The target is a DUF5675 domain-containing protein, or possibly one domain of it: MELVLDRNPTVNECTIGGLFVDGVFECFTLEDAIRETKIAGRTAIPPGRYRITLENSPRFGPDTITINGVPGFTGVRMHAGNDIDDTEGCPLVGAQVVGQRIVGGTSRPALHALKTKVIGAIRSRGESCWITVNNPD

The starting binder was a nanobody: QVKLQESGGGLVQPGGSLRLSCASSVPISSLIIMGWYRQAPGKQRELVAGIFGKGFTQYADSVKGRFTISRDDAKNTVFLQMNSLTTEDTAVYYCNARQLRRRQVEKYWGQGTQVTVSS

Modelled complex:
């Protein structure tokens, strides 16, 4: 399974993107600012291709979508939230975006739909799952 | 190559409306994202509205409730309906499209259409 995260330019410390699963649009993403020099808790992960695993998280529970091998980051997870105050460098997911914010009530359904697909690929079909993160330019 | 052609710009009074069109040289069903950006004099280009797939839309806070993005697959066209226009909406409006090729996103731009909101 191939995930692609296509970022728009950072605006007001917030980066909105589109997430695609095997070439099909899945949901929006919301991340912290794209930076050349990391500011802890306020920086989007670097562009690259990373392996996805399903990990048990004390905070987010079983089958948490985890992005691995990210230079300078540990514990990068895709989870629910609505704005940059809800993330410390992790991509948030949502079905609708207005301005620099995921529309309330759309984040958890989008995460559930994404998790269902990733769980199906990894647990049921024994596939590897990867995410490619693309910067706007 | 995807070619994009904007139309519908012009001069309008404050409080007025315009409808921008972006015609695509390829079926818009083959594009992952289409959207509208704008650039005012002395400012950076900013996202105005995006449409992804069938029902995923994105709007800048400054246009929410006034602008509506839509698509017509039969006409191969994306529209921007702009209502309650103010002088702050004066800019060149650019159509953008994105095509996913394996793991790479290819981006295409139109030439732009001028929108001027003035008394």
């Amino acid at each position: 399974m191939e995930l692609v995260l296509d970022r728009n330019p950072t605006v007001n410390e917030c980066t909105i993107g589109g997430l695609f699963v095997d070439g099909v649009f899945e949901c929006f993403t919301l991340e912290d600012a794209i930076r050349e020099t990391k500011i802890a808790g306020r920086t989007a992960i670097p562009p690259g291709r990373y392996r996805i695993t399903l990990e048990n998280s004390p905070r987010f529970g079983p089958d948490t979508i985890t992005i691995n091998g990210v230079p300078g980051f540990t514990g990068v997870r895709m989870h629910a939230g609505n704005d940059i105050d809800d993330t410390e460098g992790c991509p948030l997911v949502g079905a609708q975006v207005v301005g620099q914010r995921i529309v309330g009530g759309t984040s958890r359904p989008a995460l559930h739909a994404l998790k269902t697909k990733v769980i199906g690929a990894i647990r049921s079909r024994g596939e590897s799952c990867w995410i490619t993160v693309n910067n706007p330019d | 190559q995807v070619k994009l052609q904007e139309s519908g710009g012009g001069l309008v009074q404050p409080g007025g409306s315009l409808r921008l069109s972006c015609a695509s040289s390829v079926p818009i069903s083959s594009l992952i994202i289409m959207g509208w950006y704008r650039q005012a004099p002395g400012k950076q280009r900013e996202l105005v509205a995006g449409i992804f797939g069938k029902g995923f839309t994105q709007y800048a806070d400054s246009v929410k409730g006034r602008f509506t993005i839509s698509r017509d697959d039969a006409k191969n066209t994306v529209f921007l309906q702009m209502n309650s226009l103010t002088t702050e909406d004066t800019a060149v409006y650019y159509c953008n499209a994105r095509q996913l090729r394996r793991r790479q996103v290819e981006k295409y731009w139109g030439q732009g259409t001028q929108v001027t909101v003035s008394s």

The site lay across several target strands and their neighbouring loops. In the starting complex, the binder's CDR1 and CDR2 covered a hydrophobic patch formed by target F20, F25 and F28, while CDR3 reached the more polar surface around target E2, D6 and N8. Numbering is sequential along each chain rather than by an antibody scheme. All structures and outcomes here were computed, and none was measured in an assay.

## Candidate 1: L31->F and K107->H

L31->F in CDR1 and K107->H in CDR3 were together expected to make little difference, and neither was kept. Neither side chain at 31 made lasting contact with the target. H107 rested against target D137, which the lysine had only grazed.

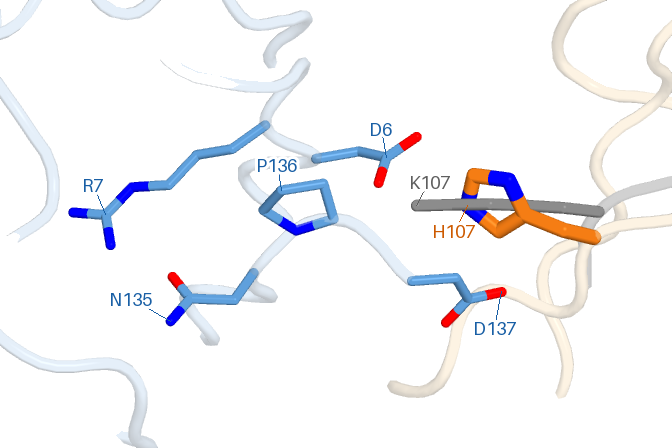
K107->H near target D6 and N135 to D137, with the old side chain gray, the new one orange and target residues blue. These views use one predicted model apiece and draw its polar contacts as dashes; some don't hold up in repeat predictions, and the text doesn't count them.

## Candidate 2: G53->N

With G53->N in CDR2, the nanobody was predicted to bind far more tightly, and this became the running best. Glycine had made no consistent contact, whereas asparagine hydrogen bonded to the backbone of target G23 and F25. Binder F52 also reached target F20, and binder K54 reached F25. The amide probably anchored CDR2 beside the hydrophobic patch, outweighing a few contacts lost elsewhere.

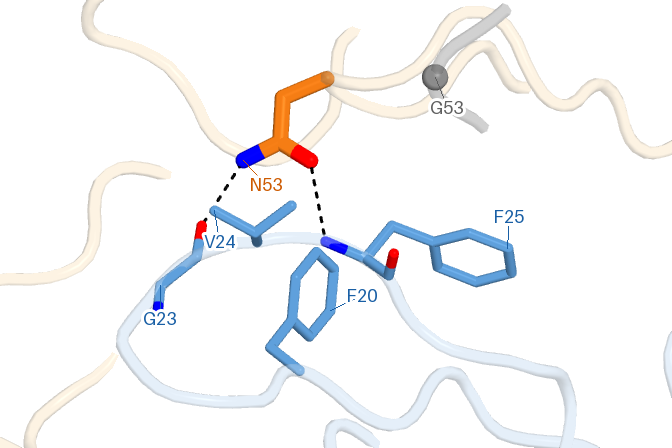
G53->N with target F20, G23, V24 and F25.

## Candidate 3: V105->Y

V105->Y in CDR3 was expected to hurt badly and was dropped. Valine had sat against target D6, but with tyrosine no reliable complex emerged. The ring may have been too bulky for that space.

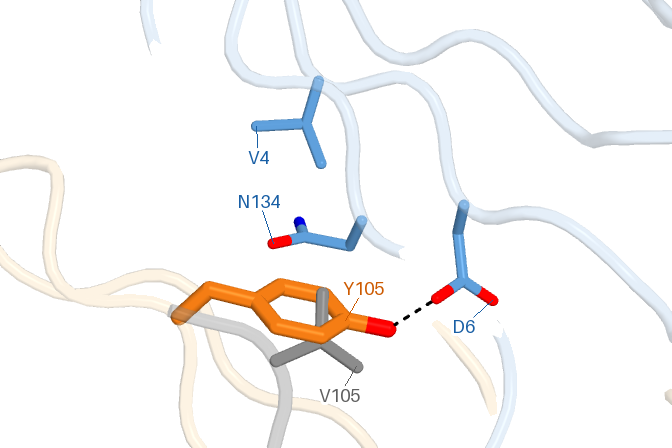
V105->Y with target V4, D6 and N134.

## Candidate 4: R98->L

The candidate carrying R98->L in CDR3 was predicted to bind much more weakly and was discarded. Arginine had lain against target D6 and formed a salt bridge with it. Leucine cannot pair with a carboxylate, which may explain why the variant had no dependable binding position.

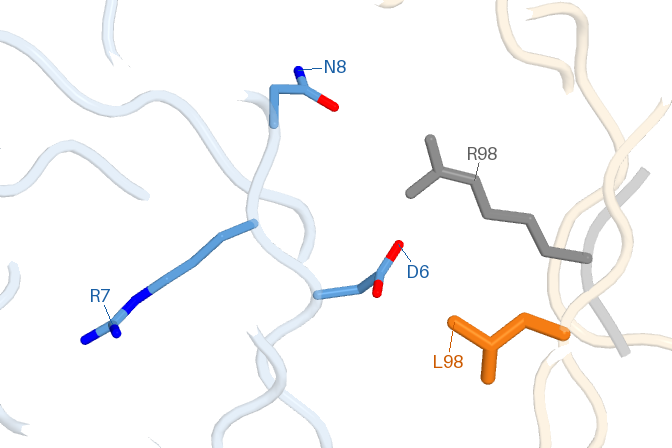
R98->L with target D6, R7 and N8.

## Candidate 5: K107->R

K107->R left predicted binding about the same, so lysine stayed. Arginine kept the hydrogen bond to the backbone of target N135, added salt bridges to D6 and D137, and lay along P136 and D137. The extra contacts brought no clear benefit, and the structure does not show why.

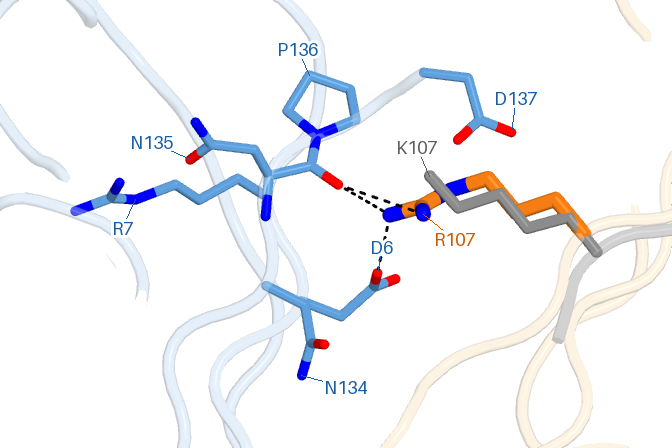
K107->R with target D6, R7 and N134 to D137.

## Candidate 6: K54->Y

K54->Y in CDR2 was expected to hurt and was not kept. Lysine had leaned on target F25, while tyrosine met V24 instead. Giving up the F25 contact may have mattered, though that exchange alone is a thin explanation.

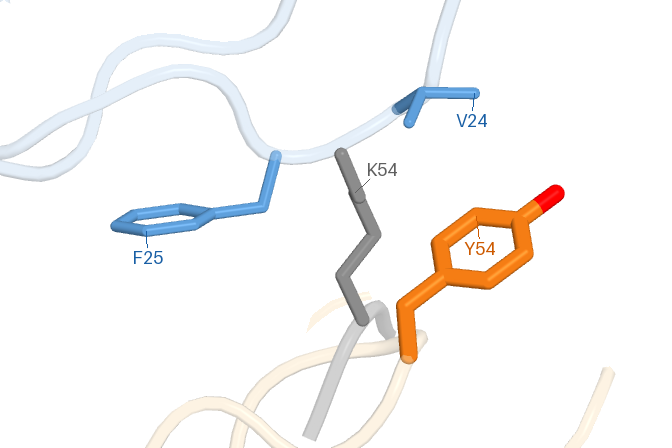
K54->Y with target V24 and F25.

## Candidate 7: F52->Y and K107->N

Combining F52->Y in CDR2 with K107->N in CDR3 gave tighter predicted binding, and both entered the running best. Y52 kept the ring's contacts with target F20, F25 and F28 and extended to G18. N107 rested on target D137 in place of the lysine's bond to N135. Elsewhere, binder Y59 regained a backbone hydrogen bond with target G99, and binder R98 its bond to N8. Neither edit was tried alone, so the credit cannot be divided.

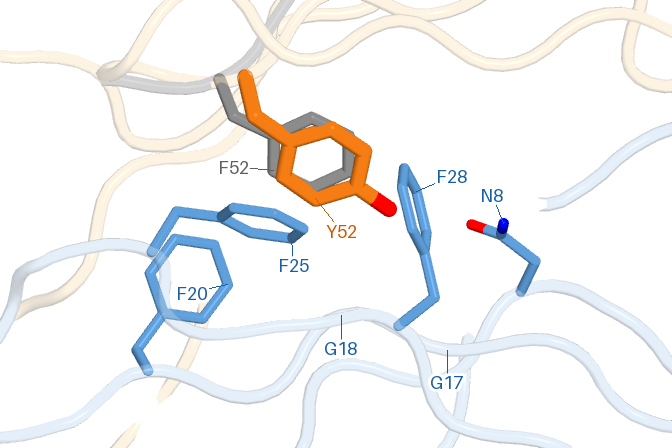
F52->Y with target N8, G18, F20, F25 and F28.

## Candidate 8: Y52->E

Y52->E was predicted to weaken binding severely, and tyrosine was retained. Without the ring that had spanned target G18, F20, F25 and F28, the nanobody could not be placed with confidence. Burying a carboxylate in the middle of this hydrophobic patch was probably costly.

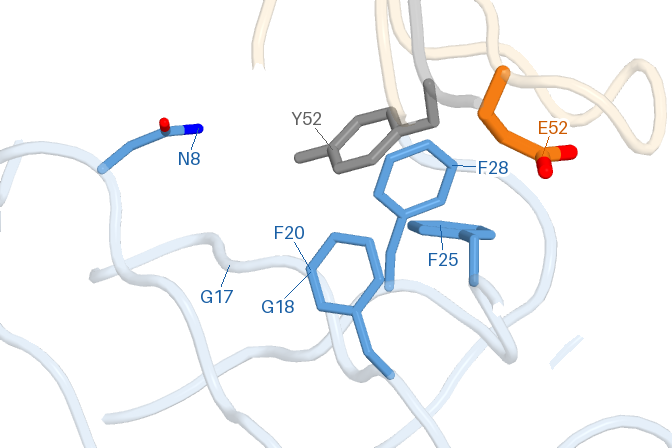
Y52->E with target G18, F20, F25 and F28.

## Candidate 9: I32->Y

In CDR1, I32->Y was expected to do considerable harm and was rejected. Tyrosine kept isoleucine's contacts with target D6 and F20 and added a hydrogen bond to D6. However, the nanobody shifted, and binder Y52 left target G18, F20 and F25 for N8. The larger side chain seems to have won a local bond at the expense of the main aromatic contacts.

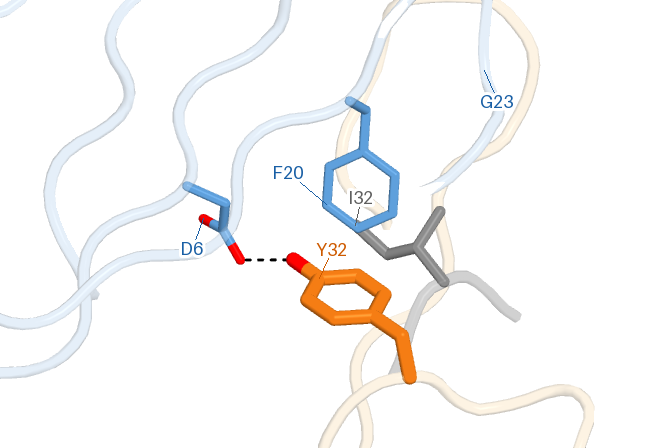
I32->Y with target D6, F20 and G23.

## Candidate 10: R98->A

Predicted binding was far weaker with R98->A, which was also set aside. Arginine's salt bridge to target D6 and hydrogen bond to N8 disappeared, and the nanobody docked differently, with A98 against target F25. Together with the leucine result, this suggests that arginine's polar contacts helped fix the binder's orientation.

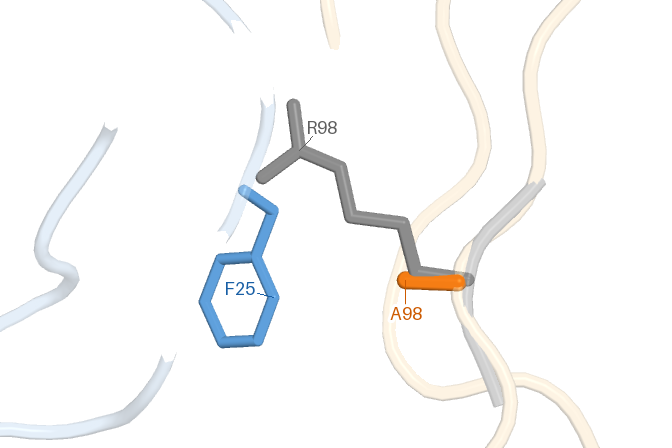
R98->A near target F25, with the old binder laid onto the new pose.

## Candidate 11: I33->T

I33->T in CDR1 was expected to hurt, so isoleucine stayed. Isoleucine had only brushed target D6, and threonine only brushed N8. Yet the nanobody shifted, separating binder Y52 from target F20 and binder F56 from F25. The smaller, more polar residue may have given the neighbouring loops less support.

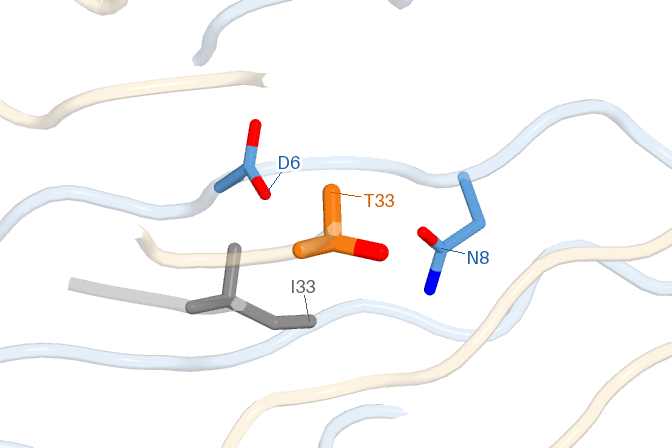
I33->T with target D6 and N8.

## Candidate 12: F56->D

With F56->D in CDR2, the design was predicted to bind more tightly and took over as the running best. Aspartate touched target F25 and F28, as phenylalanine had, while binder K54 lost contact with V24 and F25. These contacts do not explain the gain, but position 56 evidently did not need a ring.

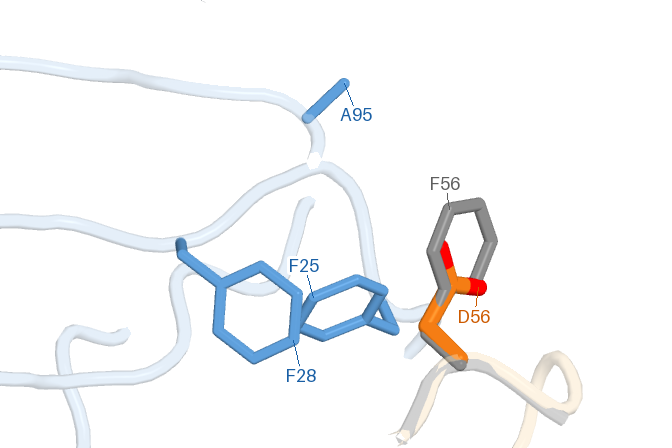
F56->D with target F25, F28 and A95.

## Candidate 13: Y52->L and V105->I

The pair Y52->L and V105->I was expected to hurt greatly, and neither edit was carried forward. No convincing complex formed. Y52 had covered the target's hydrophobic patch, and V105 had fitted against target D6 and N134, with a backbone hydrogen bond to the latter. Losing the flat ring, crowding position 105, or both could have been responsible.

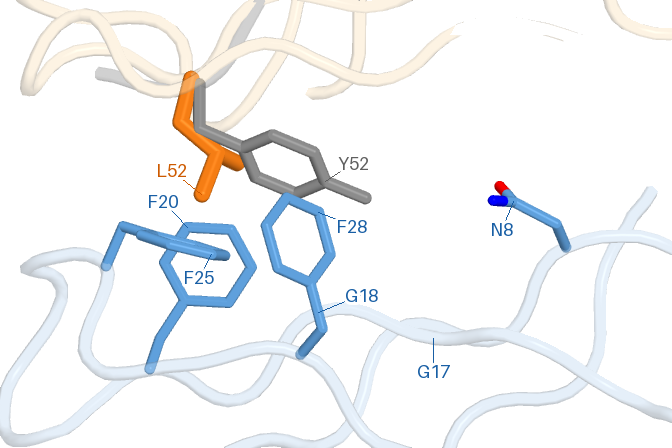
Y52->L with target G18, F20, F25 and F28, with the variant laid onto the earlier design's pose.

## Candidate 14: R103->G

R103->G in CDR3 was predicted to be roughly neutral and was not adopted. Arginine had touched target E2, R49 and T132, bringing its positive charge close to that of R49. Glycine kept only the backbone hydrogen bond to target N134. The lost contacts and the relieved repulsion may have cancelled out.

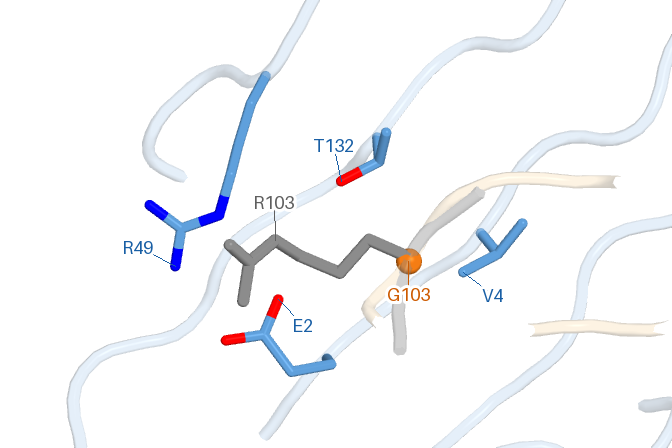
R103->G with target E2, V4, R49 and T132.

## Candidate 15: Q104->L

No real change in binding was expected from Q104->L in CDR3, and glutamine remained. It had skimmed target T132 and N134, and leucine merely skimmed N134. The position probably lay too far out for added hydrophobicity to matter.

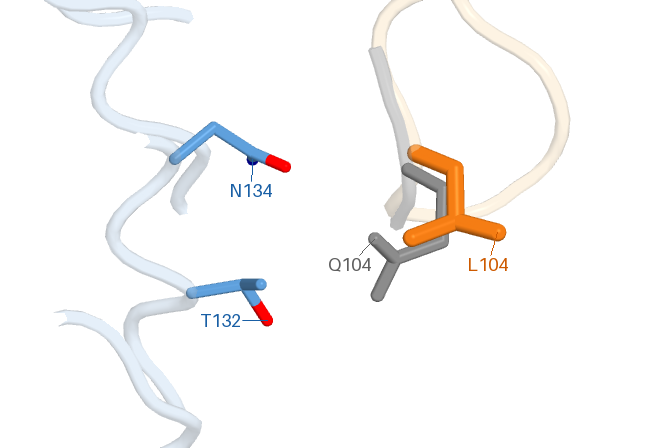
Q104->L with target T132 and N134.

## Candidate 16: I33->F

I33->F was expected to help, and it joined the running best. Isoleucine had grazed target D6, and phenylalanine made no persistent target contact. The gains came elsewhere: binder Y52 hydrogen bonded to target N8, and framework residues Y37 and L47 met target P9 and N8, respectively. Given the threonine result, hydrophobic bulk at 33 may have acted indirectly by positioning its neighbours.

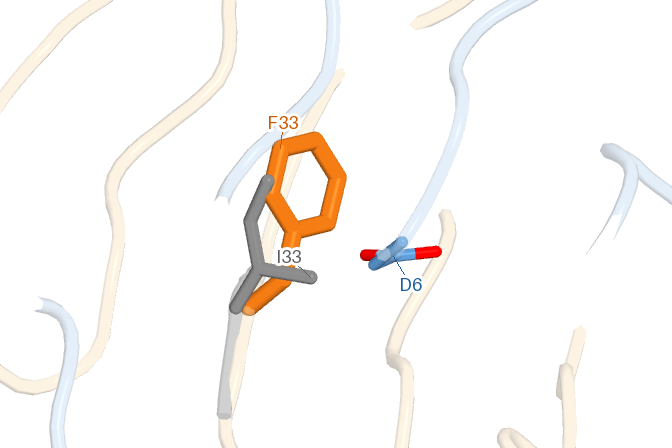
I33->F near target D6.

## Candidate 17: V105->K and N107->Y

Together, V105->K and N107->Y in CDR3 were predicted to weaken binding, and both were dropped. Lysine still touched target D6 and N134, adding a salt bridge to D6 and hydrogen bonds to the backbone of R7 and N135, but valine's backbone bond to N134 was lost. Tyrosine rested on target D137, as asparagine had. That lost bond may have mattered, though the loss cannot be pinned on either edit.

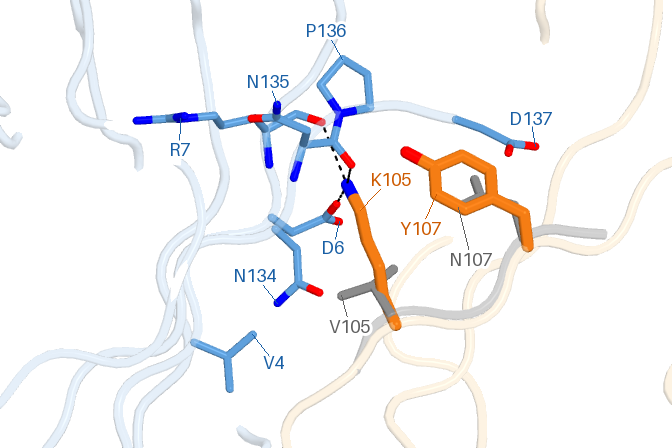
V105->K and N107->Y with target D6, R7 and N134 to D137.

## The final design

The overall best was candidate 16, carrying I33->F, F52->Y, G53->N, F56->D and K107->N. It had a confidently modelled interface and was predicted to bind far more tightly than the starting nanobody.

Its sequence was: QVKLQESGGGLVQPGGSLRLSCASSVPISSLIFMGWYRQAPGKQRELVAGIYNKGDTQYADSVKGRFTISRDDAKNTVFLQMNSLTTEDTAVYYCNARQLRRRQVENYWGQGTQVTVSS

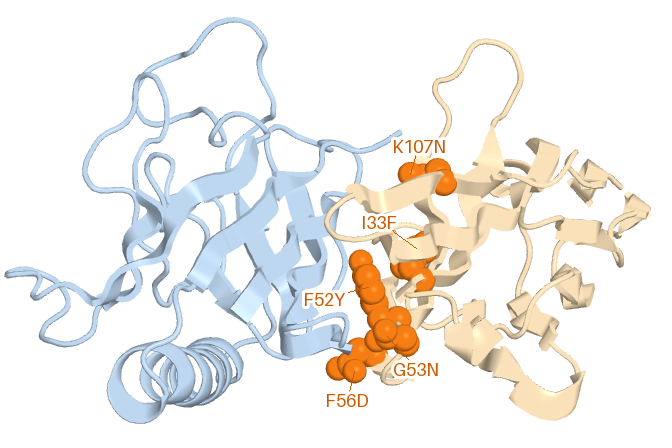
The whole final complex, with the target pale blue, the binder pale orange and the side chains that differ from the start as orange spheres.

## What this target wants

The predictions favor an aromatic ring at binder position 52, lying across target F20, F25 and F28, with asparagine at 53 bonding to the backbone of target G23 and F25. They also favor arginine at 98, paired with target D6 and bonded to N8. Compact hydrophobic residues suit the flanking positions: isoleucine at 32 against target F20, and valine at 105 against D6 and N134.

Around that core, the models prefer phenylalanine at 33, lysine over tyrosine at 54, and aspartate over phenylalanine at 56. Positions 103, 104 and 107 appear more forgiving.

The changes to avoid are an acid at 52, a nonpolar replacement at 98, tyrosine at 32 or 105, and threonine at 33. Extra salt bridges and hydrogen bonds did not reliably improve predicted binding, so a new contact is best judged by what happens to the rest of the interface.